# Substitutions in a minibinder against a MoaD/ThiS family protein

The target is a MoaD/ThiS family protein from Halobacteriales.

Target sequence: MHWKLFATVADAAGERELTLDLGDEATVRDALDALFERHPELSDVVLDDEGDLREHMTLLCGETNPFLDGRGFDEPVGEDETLALFPPVSGVNDRSGRLRGRSRGRRRCRPARARRR

Starting binder sequence: PSFRELAEEAIEALLEEDGEDADYSIEGDTGTVTTKDGETVEVRFFQAKDQFYVDYRNTIYAFEIQ

Folding the sequences together gives this model.
């Protein structure tokens, strides 16, 4: 399985990605335990004093948050699964918007130096 | 829309909002922003269902995919 760590989580760990072999029948709990074995400092960043995921921490297993729409810590993790951890989303109201990708909003304009100099 | 198209749209929106004249390049799920002063800043992208996340300067921005 693959961990992708973002923002302050990545800074705390000192790496952005790692690959772990958890074998068959691994769960999100097993993946977190293995992550914390490598980076003990992350346990306090990610979990609260009760051992639950901190309220605004986001964990994705593939494209799904198992704590919102799954089995939480018991969610199965495939051998090639990617898990993502990132801190609270911020700037949502300031800089976040909608991505269109449809014909009405299909402009492919780039900042002045993106393609050529 | 492809992952690359979403990433280009997202980073252009962030740079436009700052009014910053910067170059960027994207390779896979990672990008680089080069500011006018020559500073290089990494940007990372992550898509999940109808959400597109951007990690820029240690801030996570969320975009809704239409």
């Amino acid at each position: 399985m693959h961990w992708k760590l973002f923002a302050t989580v990545a800074d705390a760990a000192g790496e952005r990605e790692l690959t772990l072999d958890l074998g068959d029948e691994a769960t999100v709990r097993d993946a977190l335990d293995a992550l914390f074995e490598r980076h003990p400092e992350l346990s306090d960043v990610v979990l609260d004093d009760e051992g639950d995921l901190r309220e605004h921490m986001t964990l994705l297993c593939g494209e799904t948050n198992p704590f919102l729409d799954g089995r939480g810590f018991d969610e199965p993790v495939g051998e090639d699964e990617t898990l993502a951890l990132f801190p609270p989303v911020s700037g949502v109201n300031d800089r976040s918007g909608r991505l269109r990708g449809r014909s009405r909003g299909r402009r492919r304009c780039r900042p002045a130096r993106a393609r050529r100099r | 829309p492809s992952f690359r198209e979403l990433a280009e749209e997202a980073i252009e929106a962030l740079l436009e909002e700052d009014g910053e004249d910067a170059d960027y390049s994207i390779e896979g799920d990672t990008g680089t922003v080069t500011t006018k002063d020559g500073e290089t800043v990494e940007v990372r992208f992550f898509q999940a269902k109808d959400q597109f996340y951007v990690d820029y300067r240690n801030t996570i921005y969320a975009f809704e995919i239409q």

All structures and binding effects here come from computation rather than experiment.

## Step 1: A22W and N58S

Problem: The starting binder is the first parent. What do A22W, in strand 1, and N58S, in a loop, do together?

Solution: The predicted effect is neutral, so the parent stays. Neither Ala22 nor Trp22 holds a steady target contact. Ser58 keeps Asn58's hydrogen bond to target Asp11 but gives up its packing against target Ala7.

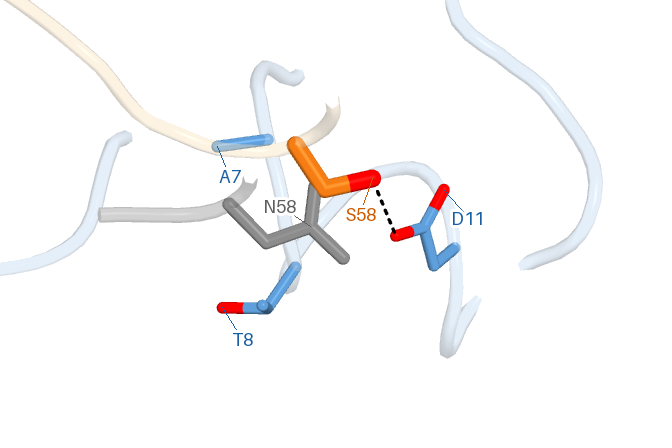
N58S, with the old side chain gray, the new one orange, and target Ala7, Thr8 and Asp11 blue. The close-ups each come from a single predicted structure, whose polar contacts are dashed; a bond that most other predictions lack is treated as absent in the text.

## Step 2: I65V

Problem: Does I65V, near the binder's C-terminus, alter predicted binding?

Solution: There is no appreciable predicted change, and Ile65 stays. Both side chains only graze target Leu99, so the missing carbon probably contributes little.

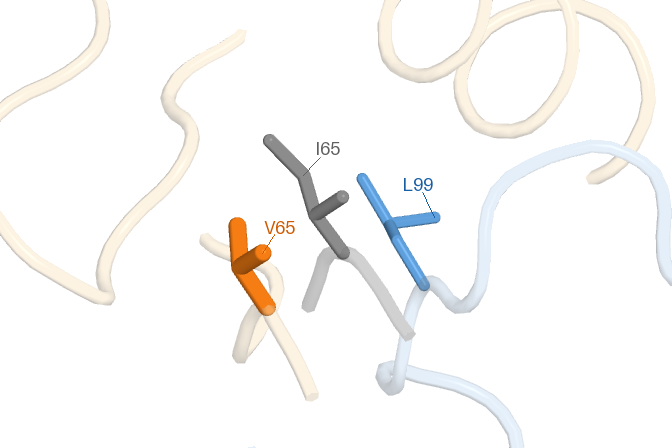
I65V beside target Leu99.

## Step 3: T59L

Problem: T59L makes a position in binder strand 5 more hydrophobic. What follows?

Solution: Neither gain nor loss is predicted, and the parent stands. Leu59 rests against target Ser90, which Thr59 only brushes. As the binder shifts, its Arg44 gains a salt bridge to target Glu17 and its Leu6 leaves target Leu99, changes that may cancel.

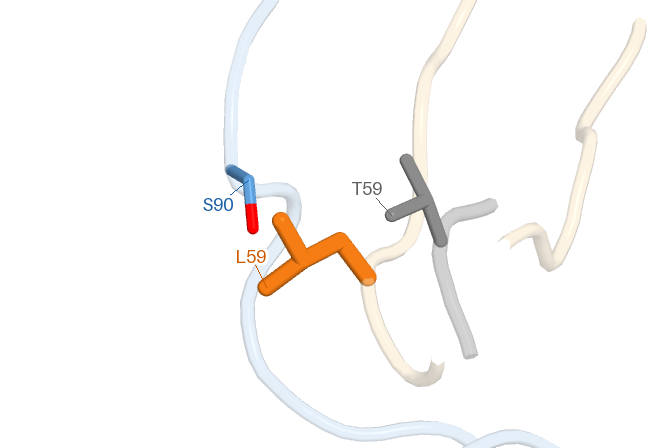
T59L beside target Ser90.

## Step 4: A48S

Problem: What happens when A48S adds a hydroxyl to a binder loop?

Solution: The predicted effect is negative, so Ala48 stays. Alanine packs against target Glu63, whereas serine hydrogen-bonds to that residue's backbone and the binder shifts. The new bond may not repay the cost of accommodating a hydroxyl and stripping away its water.

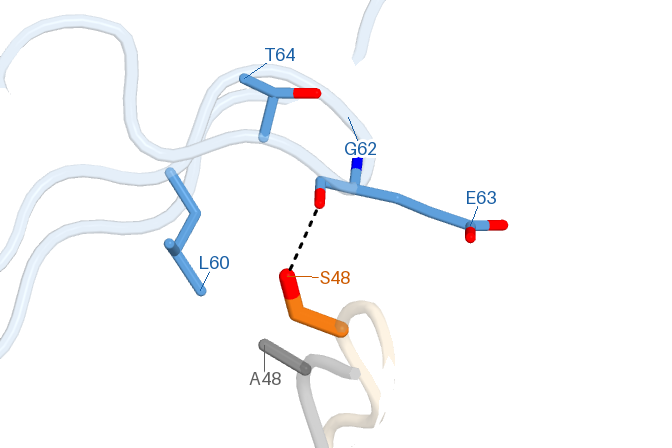
A48S with target Leu60, Gly62, Glu63 and Thr64.

## Step 5: D29R and Y53V

Problem: How does the binder fare with D29R in a loop and Y53V in strand 4?

Solution: The pair brings a large predicted loss and is dropped. In the parent, Asp29 forms a salt bridge with target Lys4, and Tyr53 lies against target Phe86 and Val89. The variant cannot be placed reliably on the target, so its contacts are unknown. The charge reversal, the missing ring or both could be responsible.

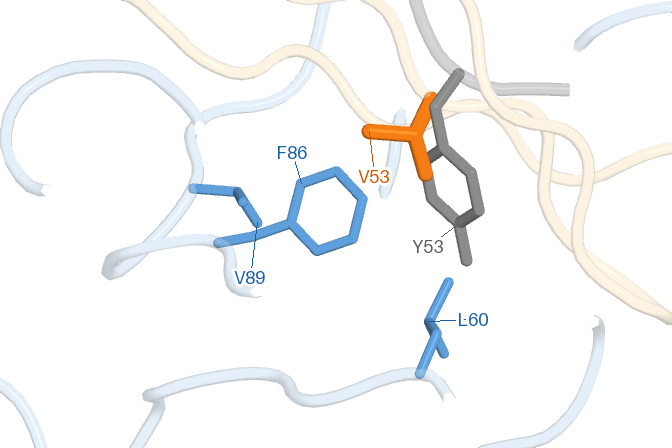
Y53V with target Leu60, Phe86 and Val89.

## Step 6: A48L

Problem: What does A48L, a larger nonpolar side chain in the binder's loop, do?

Solution: Its predicted effect is strongly negative, and Ala48 again stays. Alanine fits against target Glu63, but with leucine no dependable binding arrangement emerges. Since serine also loses, the site probably has room for little beyond a methyl group.

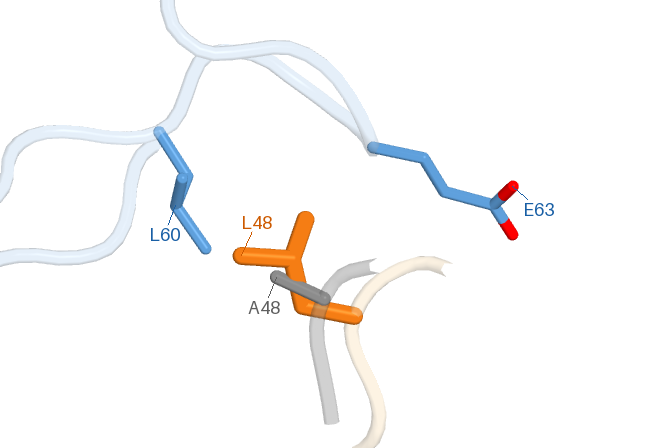
A48L with target Leu60 and Glu63.

## Step 7: D23W

Problem: D23W exchanges an acid for a large aromatic in binder strand 1. What results?

Solution: Predicted binding is about level, so the parent is kept. Asp23 has no lasting target contact, while Trp23 leans on target Arg110. Other contacts appear as the binder shifts, including a salt bridge from its Arg44 to target Glu17. Why these additions bring no benefit is unclear.

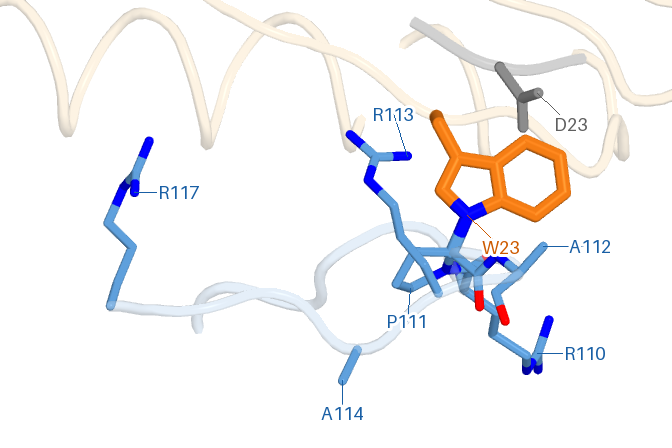
D23W with target residues including Arg110, Pro111 and Arg113.

## Step 8: E42D and I60V

Problem: E42D and I60V shorten side chains in binder strands 3 and 5. What is their joint effect?

Solution: It is a predicted gain, and this design becomes the parent. Asp42 preserves Glu42's salt bridge to target Arg16. Val60 retains target Phe86 and Pro87 but loses Ile60's packing with target Ala7 and Val89 and its backbone hydrogen bond with target Ser90. Meanwhile binder Phe46 reaches target Phe86, and binder Tyr53 reaches target Leu60. Shorter side chains may let these rings settle closer, though neither substitution can be credited alone.

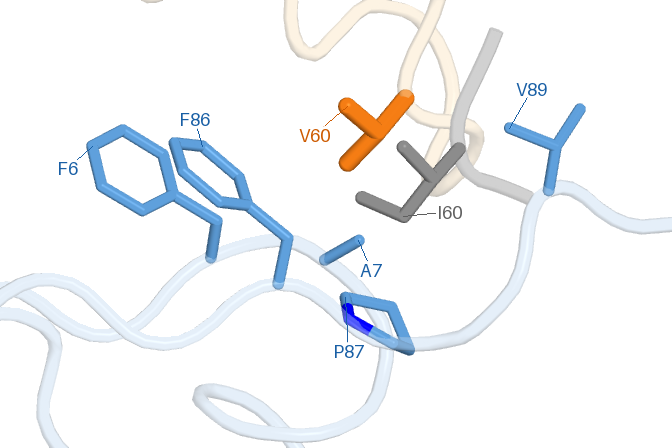
I60V with target Phe6, Ala7, Phe86, Pro87 and Val89.

## Step 9: D29S

Problem: How does the new parent respond when D29S removes a loop charge?

Solution: A large predicted loss follows, so Asp29 stays. Aspartate pairs with target Lys4 despite the nearby negative charge of target Glu17. Serine finds no stable partner, and binder Val60 slips off target Pro87. The salt bridge appears to anchor the binder, which may also bear on step 5.

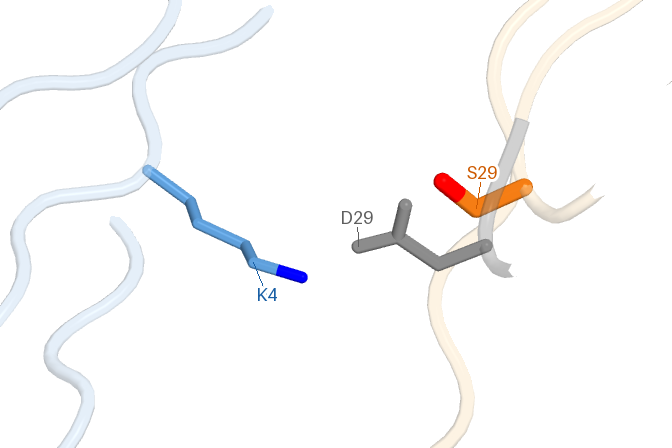
D29S beside target Lys4.

## Step 10: Q66A

Problem: What comes of trimming the binder's C-terminal side chain with Q66A?

Solution: The result is a predicted loss, and Gln66 is retained. Ala66 keeps the backbone hydrogen bond with target Leu99 and the contact with target Arg100, but lacks glutamine's packing against target Arg98 and Leu99. Side-chain reach seems to matter here.

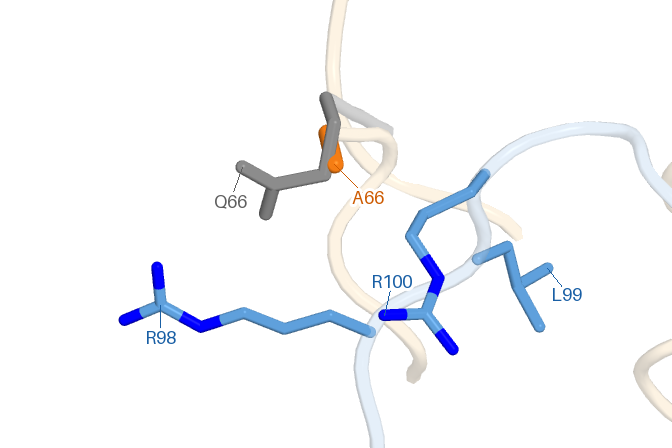
Q66A with target Arg98, Leu99 and Arg100.

## Step 11: E20M

Problem: E20M makes a binder loop residue nonpolar. How does the prediction respond?

Solution: It hardly moves, leaving the parent in place. Glu20 only skims target Cys109 and Met20 makes no persistent contact, consistent with a peripheral position.

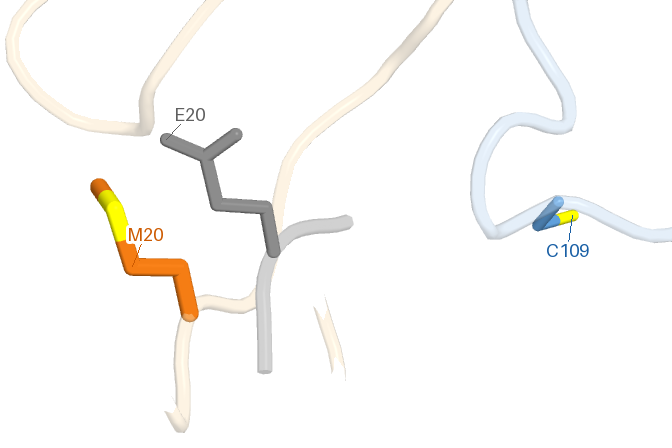
E20M beside target Cys109.

## Step 12: E5L

Problem: What is the effect of E5L in binder helix 1?

Solution: The predicted loss is large, so Glu5 stays. Leucine packs against target Gly101, which glutamate scarcely meets. Elsewhere, however, binder Asp42 loses its salt bridge to target Arg16, and binder Phe46 leaves target Lys4. These losses may outweigh the local packing, and removing an acid may weaken attraction to the target's arginine-rich tail.

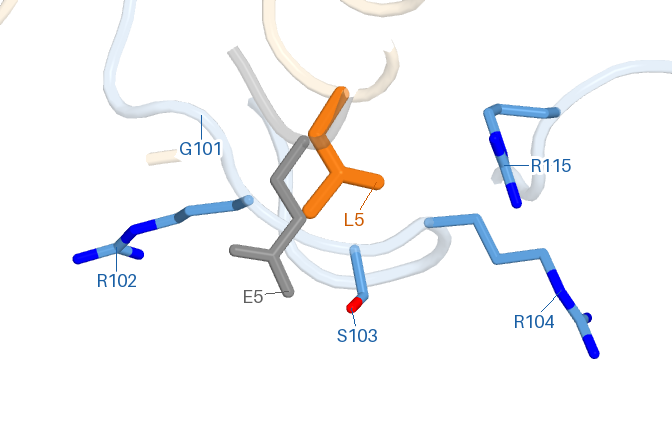
E5L with target residues including Gly101, Arg102 and Arg104.

## Step 13: Y24F

Problem: Y24F removes a hydroxyl from binder strand 1. How does it fare?

Solution: The predicted effect is positive, and Phe24 joins the parent. Tyr24 lies against target Arg106, whereas Phe24 has no steady target contact. The binder shifts, and the hydrogen bond from its Lys49 backbone to target Glu63 becomes a backbone-to-backbone one. The benefit may be indirect, as the local contacts do not explain it.

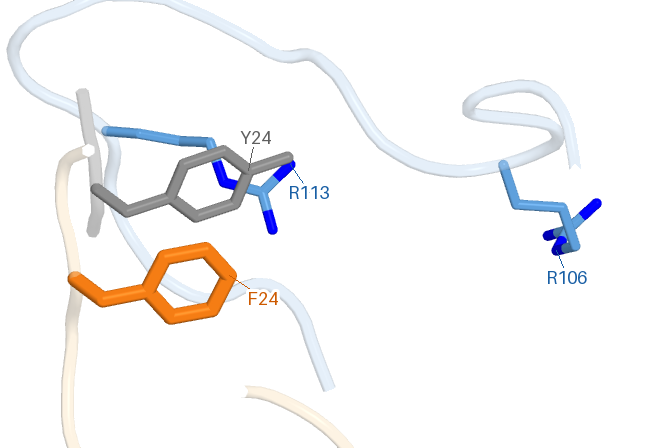
Y24F with target Arg106 and Arg113.

## Step 14: E17I

Problem: What happens when E17I puts a branched hydrophobic residue in binder helix 1?

Solution: This gives a predicted loss and is not kept. Binder Glu17 packs against target Arg95, while Ile17 only brushes target Val92 and Ser96. The backbone pairing of binder Lys49 with target Glu63 also reverts to its earlier form. An acid probably suits the neighboring arginine better.

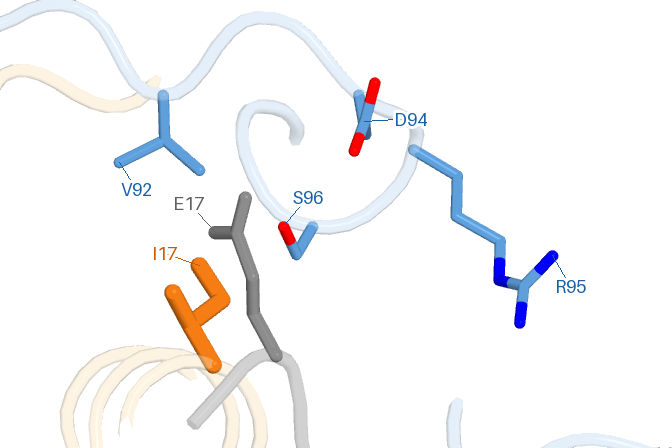
Binder E17I with target Val92, Asp94, Arg95 and Ser96.

## Step 15: D55F

Problem: How does D55F, in binder strand 4, compare with the parent?

Solution: The predicted effect is sharply negative, and Asp55 stays. Aspartate contacts target Phe6 and Ala7 and hydrogen-bonds to the Ala7 backbone. Phenylalanine meets target Phe6 and Phe86 but cannot make that bond. The ring contacts gained in step 8 also vanish, suggesting that its bulk unseats the binder.

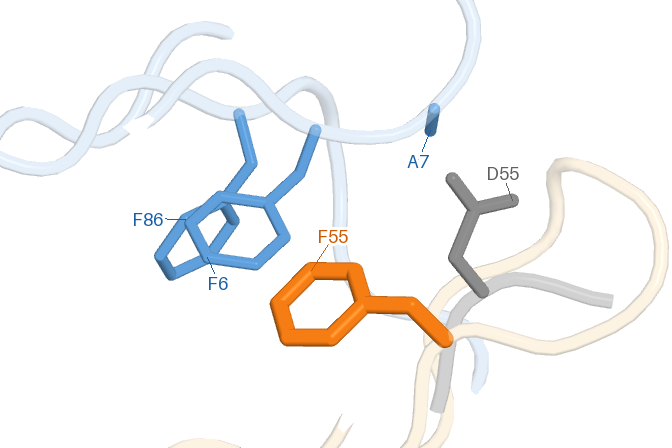
D55F with target Phe6, Ala7 and Phe86.

## Step 16: E64R

Problem: E64R reverses a charge in binder strand 5. What is the outcome?

Solution: A loss is predicted, so the parent keeps Glu64. Glutamate forms a salt bridge with target Arg98 and backbone hydrogen bonds with target Gly97 and Leu99. Arg64 holds none of these, plausibly because repulsion pushes this target segment away.

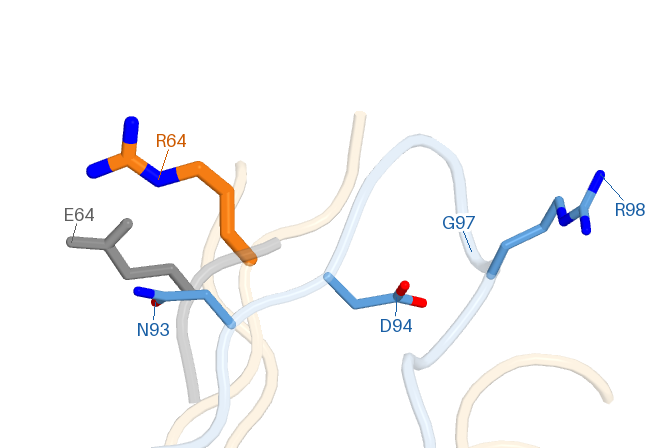
E64R with target Asn93, Asp94, Gly97 and Arg98.

## Step 17: F46Y

Problem: What does adding a hydroxyl through F46Y do in binder strand 3?

Solution: It yields a predicted gain and is carried forward. Tyr46 preserves Phe46's packing against target Lys4, Phe6, Leu60, Ala84 and Phe86, and adds a hydrogen bond to the backbone of target Gly62. Gaining a polar bond without sacrificing packing is the likely advantage.

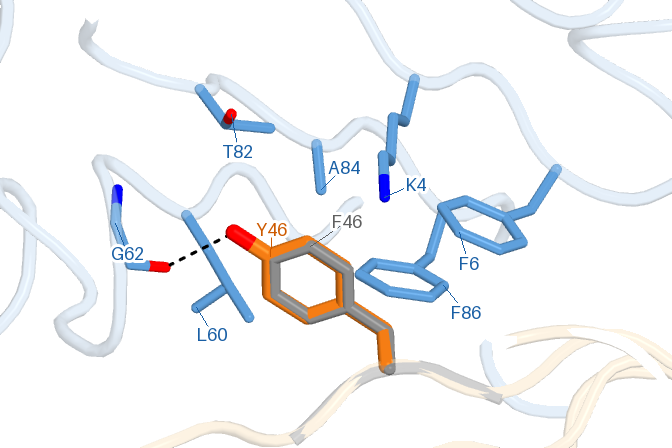
F46Y with target residues including Phe6, Leu60, Gly62 and Phe86.

## The design with Y24F, E42D, F46Y and I60V

The best design overall carries these four substitutions and shows a large predicted gain over the start.

Final binder sequence: PSFRELAEEAIEALLEEDGEDADFSIEGDTGTVTTKDGETVDVRFYQAKDQFYVDYRNTVYAFEIQ

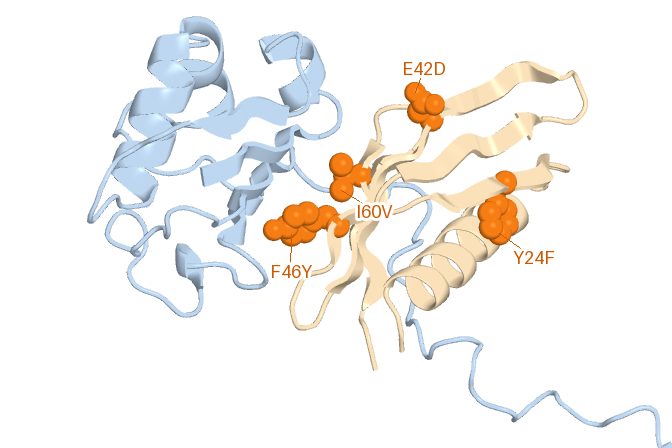
The final complex, with the target pale blue, the binder pale orange and the substituted side chains as orange spheres.

## What this target wants from a binder

The predictions favor binder aromatics, Tyr46 and Tyr53, against the target's hydrophobic patch around Leu60 and Phe86, with the hydroxyl at 46 reaching the target backbone. Nearby they prefer a tiny Ala48 and a compact, hydrogen-bonding Asp55. Binder Val60 and Asp42 are favored as a pair, and Phe24 is preferred without steadily touching the target.

They also favor acids facing the target's basic residues: binder Asp29, Asp42 and Glu64 opposite target Lys4, Arg16 and Arg98, respectively. In the model, binder Leu6, Phe52 and Phe63 surround target Leu99, while binder Glu64 and the long-reaching Gln66 bond to its backbone.

The predictions disfavor replacing the binder's acids at 5, 17, 29, 55 and 64, enlarging Ala48 or trimming Gln66. Extra hydrophobic contact at the edges, as at binder positions 23 and 59, offers no predicted gain by itself.